# Side-chain changes in a minibinder against a Pedobacter peptidase-domain protein

Target sequence: MLRKIIPERDSDLEPLKDPGQVTGFSSPAGDYIQERLHIIQRLVKDPTNTYYFEMENNDMIQVGINKGALLVVDRSIKPRNGSIIVGHYEGEWLTRMLVSNQYLSKGPMDRKPIKIEENGILVFGVVTWACNPLVGEGSSDIIKLD

Starting binder sequence: GARLLSREELRQAMEHLEQSFSPEMRARFKRFRELRKNGKNSREAREAYREMREAFYAHIRRFDELMRLLRRAEQ

The predicted pose of the binder on its target:
Amino acid sequence: MLRKIIPERDSDLEPLKDPGQVTGFSSPAGDYIQERLHIIQRLVKDPTNTYYFEMENNDMIQVGINKGALLVVDRSIKPRNGSIIVGHYEGEWLTRMLVSNQYLSKGPMDRKPIKIEENGILVFGVVTWACNPLVGEGSSDIIKLD
Amino acid sequence: GARLLSREELRQAMEHLEQSFSPEMRARFKRFRELRKNGKNSREAREAYREMREAFYAHIRRFDELMRLLRRAEQ
Repeated sequence: MLRKIIPERDSDLEPLKDPGQVTGFSSPAGDYIQERLHIIQRLVKDPTNTYYFEMENNDMIQVGINKGALLVVDRSIKPRNGSIIVGHYEGEWLTRMLVSNQYLSKGPMDRKPIKIEENGILVFGVVTWACNPLVGEGSSDIIKLD
Repeated sequence: GARLLSREELRQAMEHLEQSFSPEMRARFKRFRELRKNGKNSREAREAYREMREAFYAHIRRFDELMRLLRRAEQ
């Protein structure tokens, strides 16, 4: 299951224009904000078609997506064989790997892929980035090494 | 006239839209599953799937519009 994220600030997805023209003299706070926007710009190629989800389970661990991961989803990319996609099933969001343009799989060890149309699955978009948490308070199973 | 919504009003509208969406989609999926049980590739089951798909993408378009308004309110 996924949780759709509504960003607090979409302006963080657009690079600042010339900061020298804004102040005439850059402040340390201005430089810091611009650095954050450049990192987000690297991850987000098309902000108008980009959506964000949080991975709430370990269904996709076989392809390296852990619980708590931030998923960056682009609706402008056409899904192809091997794409990791976000879909909608039974009123819930999920992510799976597209197989043969007809099936959804949890990964190479999944012996029972689900046929999209027969199961009423609605394809939403393609996952372009999965950002796993390596340190987090919410996922002790992933981070706990005891 | 229309007035511009504040950033907070837009976020609240988006949250309310999401909260109403899940029950609607569950109900549409339940109807799709019932029709599939009675006739797997029936015209009624295919039509129910298309209607569910239309409702899904209509919701996405409404969410997209609110996101565009949110971006303008932040700038």

The target is a Peptidase S24/S26A/S26B/S26C domain-containing protein from Pedobacter. Its site combines strand residues, including Lys4, Tyr51, His88, Trp93, Leu122 and Phe124, with neighbouring loops and a helical stretch bearing Glu118. The 75-residue binder meets it with two helices.

All structures and binding outcomes here are computed predictions, not laboratory measurements. Each candidate is built on, and compared with, the working design, the best so far.

## Arg7Tyr

Binder Arg7, in the first helix, only grazes target Glu8. With tyrosine here, the binder is predicted to underperform the working design. No reliable pose emerges, and so marginal an original contact does little to explain the setback.

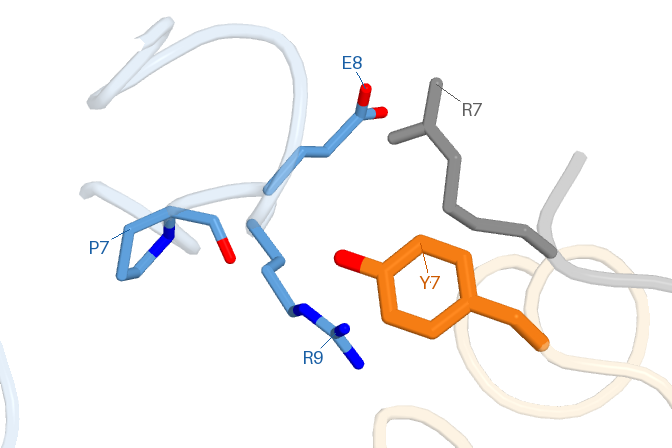
Arg7Tyr near target Pro7, Glu8 and Arg9, with the old side chain gray, the new one orange and target residues blue. Dashes in these pictures mark polar contacts in a single prediction; the text goes by what most predictions agree on, which may be fewer bonds.

## Glu18Arg

Binder Glu18, in the first helix, forms a salt bridge with target Lys4. The predicted interaction suffers greatly when it becomes arginine. The complex has no dependable pose, plausibly because two positive charges replace an attractive pair.

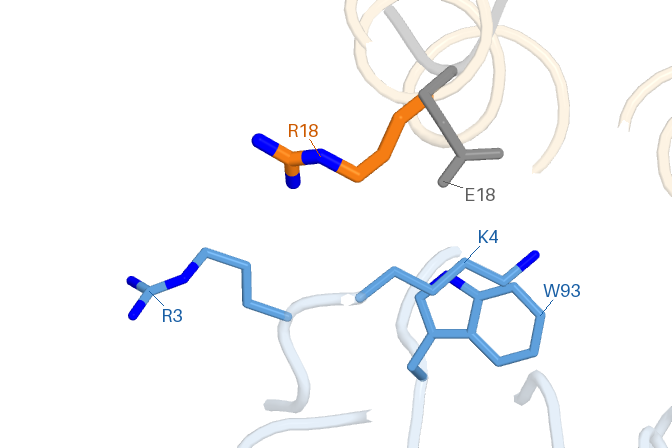
Glu18Arg near target Arg3, Lys4 and Trp93.

## Arg36Val

Late in the first helix, binder Arg36 lies against target Glu118 and forms a salt bridge with it. The valine candidate is predicted to bind far more weakly. Its placement is uncertain, but short, uncharged valine presumably supplies neither the reach nor the charge that Glu118 favors.

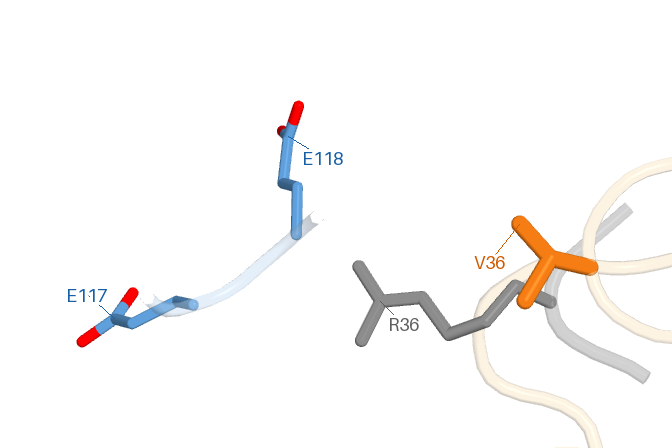
Arg36Val near target Glu117 and Glu118.

## Arg71His

Binder Arg71, late in the second helix, rests against target Asp10 and Pro47. The predicted verdict on histidine is an improved binder, and the change enters the working design.

His71 hydrogen-bonds to the backbone of target Pro47 and contacts both Pro47 and Thr48. Binder Met67 gains contact with target Tyr51, while binder Phe63 leaves target Ile6. The compact, polar ring may fit this edge better than a long, flexible arginine.

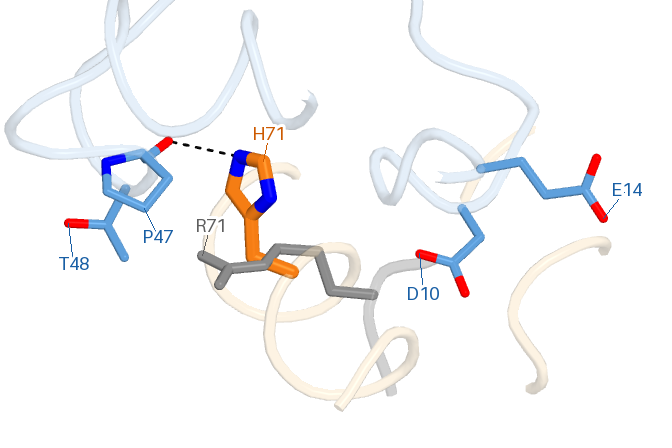
Arg71His near target Asp10, Glu14, Pro47 and Thr48.

## Phe56Leu

Binder Phe56, midway along the second helix, nestles among target His88, Trp93, Leu122 and Phe124. Given leucine, the binder will likely bind far worse. No credible pose results. Leucine remains hydrophobic but probably cannot reproduce the ring's fit in this largely aromatic patch.

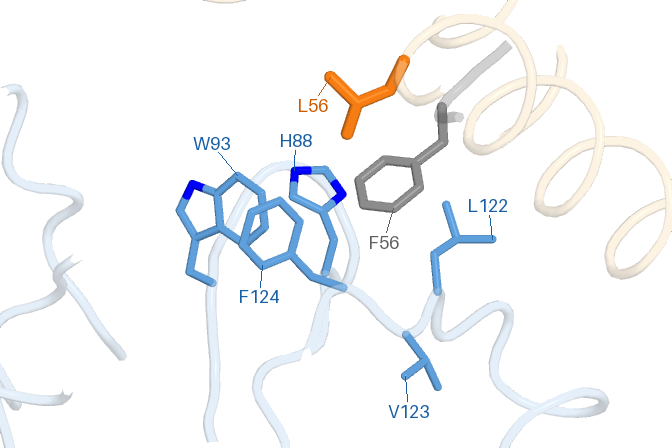
Phe56Leu, overlaid on the earlier pose, near target His88, Trp93, Leu122 and Phe124.

## Phe56Arg and Met67Gln

This candidate alters two second-helix residues: Phe56, in that same patch, and Met67, which touches target Tyr51. Together the changes sharply decrease predicted affinity. The binder cannot be placed reliably. Putting a charge in the hydrophobic patch is a plausible cause, although glutamine's share is not isolated.

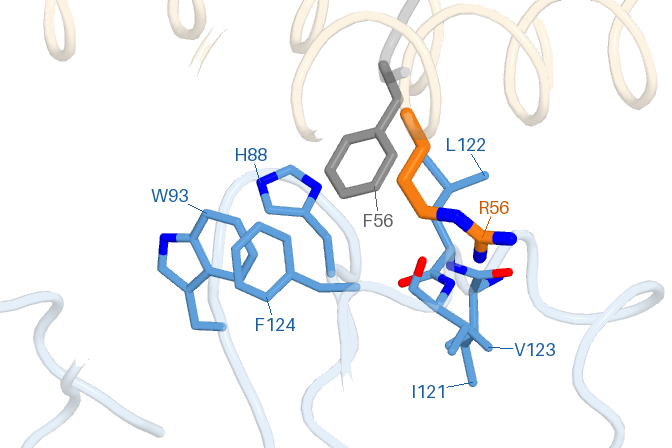
Phe56Arg, overlaid on the earlier pose, near target His88, Trp93, Leu122 and Phe124.

## Met25Ile

Binder Met25, in the first helix, leans on target His88. With isoleucine, the binder is expected to fall far short of the working design.

Ile25 still touches His88, and binder Arg26 and Met52 gain contacts with target Glu92 and Leu122, respectively. These contacts do not explain the decline, though a branched side chain may fit less comfortably than flexible methionine.

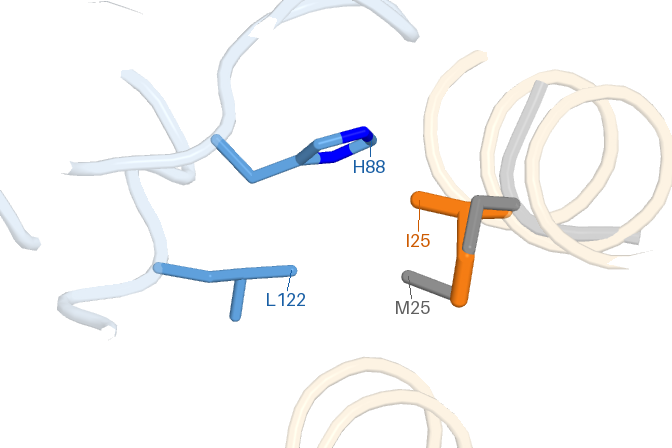
Met25Ile near target His88 and Leu122.

## Arg11Lys and Arg26Gln

In the first helix, binder Arg11 contacts target Glu8, while Arg26 brushes target Glu90 and Gly91. The modelled interaction suffers with the paired changes.

Lys11 forms a salt bridge with Glu8, and Gln26 sits against Gly91. However, the pose shifts, and binder Tyr49 and Tyr57 lose hydrogen bonds to the backbone of target Ile121 and Val123. These losses may outweigh the gains, but neither change can be singled out.

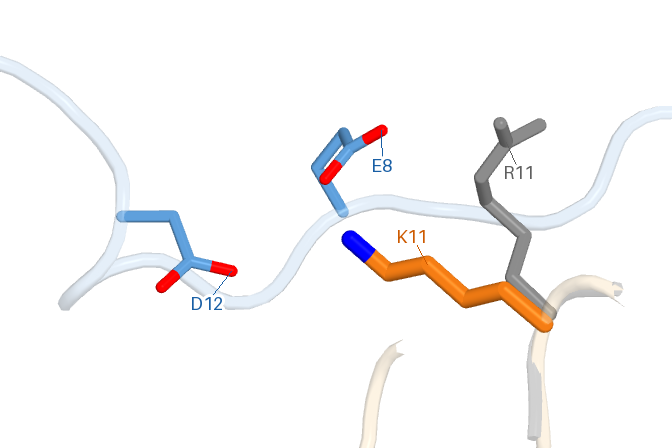
Arg11Lys near target Glu8 and Asp12, with the old binder overlaid on the new pose.

## Phe32Trp and Glu74Gln

Binder Phe32, in the first helix, covers target Asn119 and Gly120, while Glu74, in the terminal loop, skims target Arg9, Asp10 and Ser11. This candidate is predicted to bind more strongly, and both changes carry forward.

Trp32 keeps the same partners, and Gln74 has no persistent contact. Binder Arg11 and Ser22 gain hydrogen bonds to the backbone of target Ile6 and Gly91, while binder Tyr49 loses its bond to target Ile121. Broader coverage by tryptophan or removal of a negative charge near Asp10 could help, but their contributions are not separated.

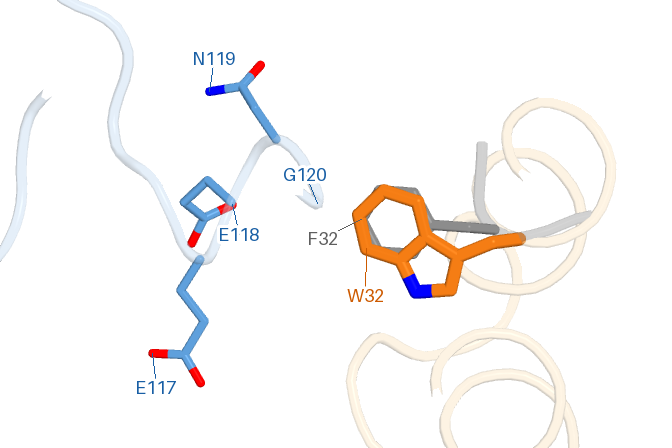
Phe32Trp near target Glu117, Glu118, Asn119 and Gly120.

## Phe56Val

Valine replaces the binder ring held among target His88, Trp93, Leu122 and Phe124. The computed verdict is a severely impaired binder. The pose is unresolved, and valine, smaller even than leucine, probably leaves the patch underfilled.

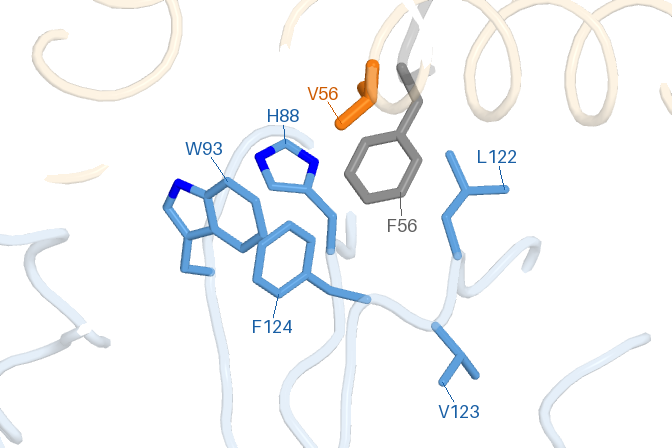
Phe56Val, overlaid on the earlier pose, near target His88, Trp93, Leu122 and Phe124.

## Asp64Met and Ala73Glu

Binder Asp64, in the second helix, touches and hydrogen-bonds to target Tyr51, while Ala73, in the terminal loop, lies just within reach of target Arg9. Given both changes, the binder will likely bind much worse.

Met64 retains contact with Tyr51 without the hydrogen bond, and Glu73 finds no stable partner. Losing that bond is a reasonable explanation, though the pairing leaves it unproven.

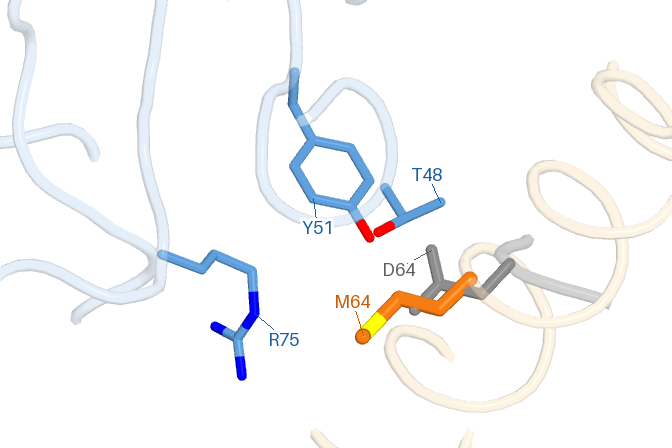
Asp64Met near target Thr48, Tyr51 and Arg75.

## Met14Thr and Glu18Tyr

In the first helix, binder Met14 contacts target Ile6, and Glu18 pairs with target Lys4. Changing both greatly decreases predicted affinity and leaves no trustworthy pose. Threonine offers less hydrophobic surface, and tyrosine, like arginine earlier, cannot form the salt bridge. Either could contribute.

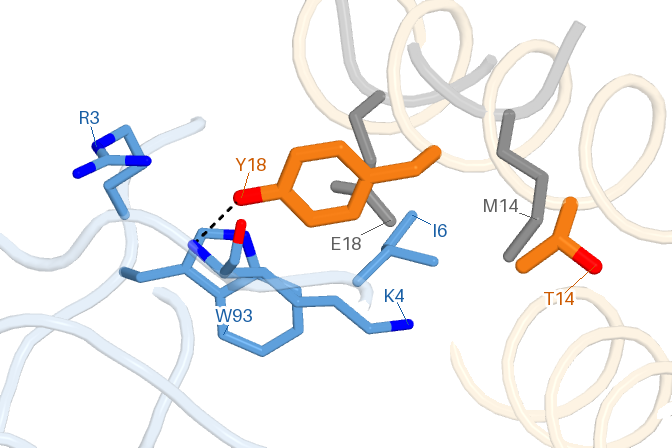
Glu18Tyr and Met14Thr near target Arg3, Lys4, Ile6 and Trp93.

## Phe56Leu, revisited

Leucine is now tried in the current working design, where Phe56 still contacts target His88, Trp93, Leu122 and Phe124. The candidate is predicted to underperform by a wide margin. It again lacks a reliable pose, suggesting that the changes at binder positions 32 and 74 cannot compensate for the missing ring.

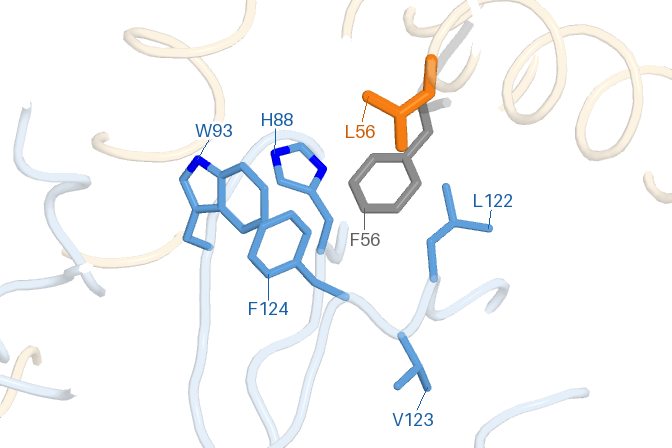
Phe56Leu, overlaid on the earlier pose, near target His88, Trp93, Leu122 and Phe124.

## Arg7Tyr and Phe56Trp

Binder Arg7 now lies against the like-charged target Arg9, and Phe56 occupies its usual patch. The predicted interaction suffers heavily with this pair of changes.

Tyr7 hydrogen-bonds to the backbone of target Pro7 and touches Glu8 and Arg9. Trp56 keeps all the old partners and adds target Val123, while binder Glu18 and Phe63 lose packing against target Lys4 and Ile6. Tryptophan may be too bulky, but Arg7Tyr was unfavorable alone, so the cause is ambiguous.

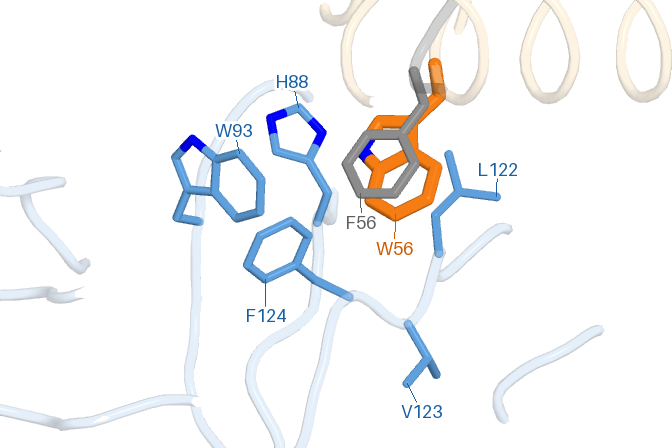
Phe56Trp near target His88, Trp93, Leu122, Val123 and Phe124.

## Met67Phe

Binder Met67 now rests on target Pro7. The phenylalanine candidate is predicted to bind more weakly than the working design.

Phe67 keeps that contact and binder Gln74 reaches target Asp10, but binder Arg11 loses hydrogen bonds to the backbone of target Ile6 and Pro7. The rigid ring may suit this loop less well, although the contacts offer no firm explanation.

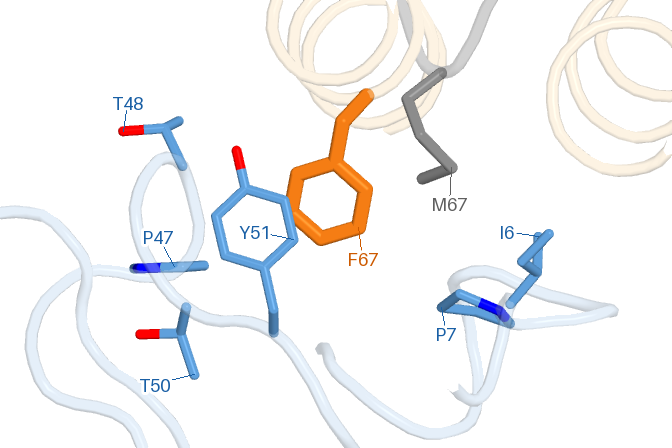
Met67Phe near target Ile6, Pro7, Pro47 and Tyr51.

## His59Tyr

Binder His59, in the second helix, makes no lasting contact with the target. The predicted verdict on tyrosine is an improved binder, and the change is kept.

Tyr59 hydrogen-bonds to target Lys4 and lies against target Trp93, while binder Glu18 gains contact with target Ile6. The longer, hydroxyl-tipped ring apparently reaches partners that histidine misses. Binder Arg11 loses the same bonds as with Met67Phe, suggesting that they are dispensable.

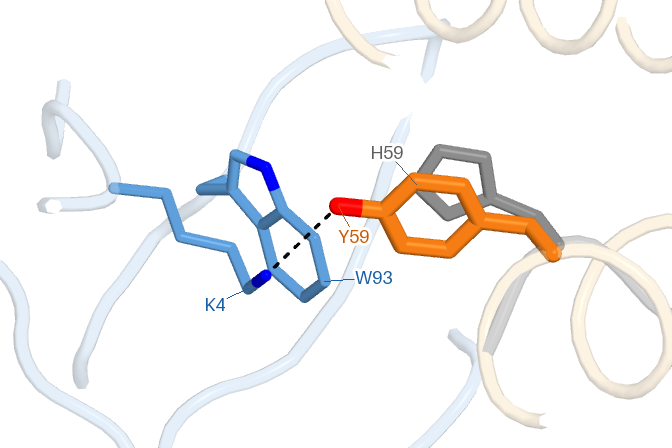
His59Tyr near target Lys4 and Trp93.

## The final design and the target's preferences

The best design combines Phe32Trp, His59Tyr, Arg71His and Glu74Gln. It is predicted to bind far better than the start, with a confidently modelled interface, although His71's earlier contacts are no longer evident.

Final binder sequence: GARLLSREELRQAMEHLEQSFSPEMRARFKRWRELRKNGKNSREAREAYREMREAFYAYIRRFDELMRLLHRAQQ

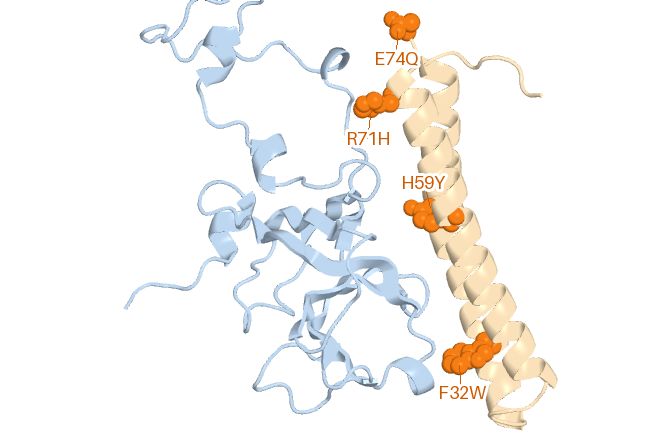
The final complex, with the target pale blue, the binder pale orange and side chains that differ from the start as orange spheres.

The predictions favor phenylalanine at binder position 56, against target His88, Trp93, Leu122 and Phe124, with methionine at 25 beside His88 and at 67 beside Pro7. Around this core, they favor complementary charges: binder Glu18 for target Lys4, and binder Arg36 for target Glu118. Tyrosine at binder position 59 serves both Lys4 and Trp93, and histidine is preferred to arginine at 71.

Support for binder Trp32 with Gln74, for hydrophobic Met14 against target Ile6 and for hydrogen-bonding Asp64 against target Tyr51 comes only from paired changes.

The predictions argue against shrinking, charging or probably enlarging binder Phe56, breaking the salt bridges from positions 18 and 36, and placing tyrosine at 7, isoleucine at 25 or phenylalanine at 67. Additional contacts alone do not ensure better predicted binding.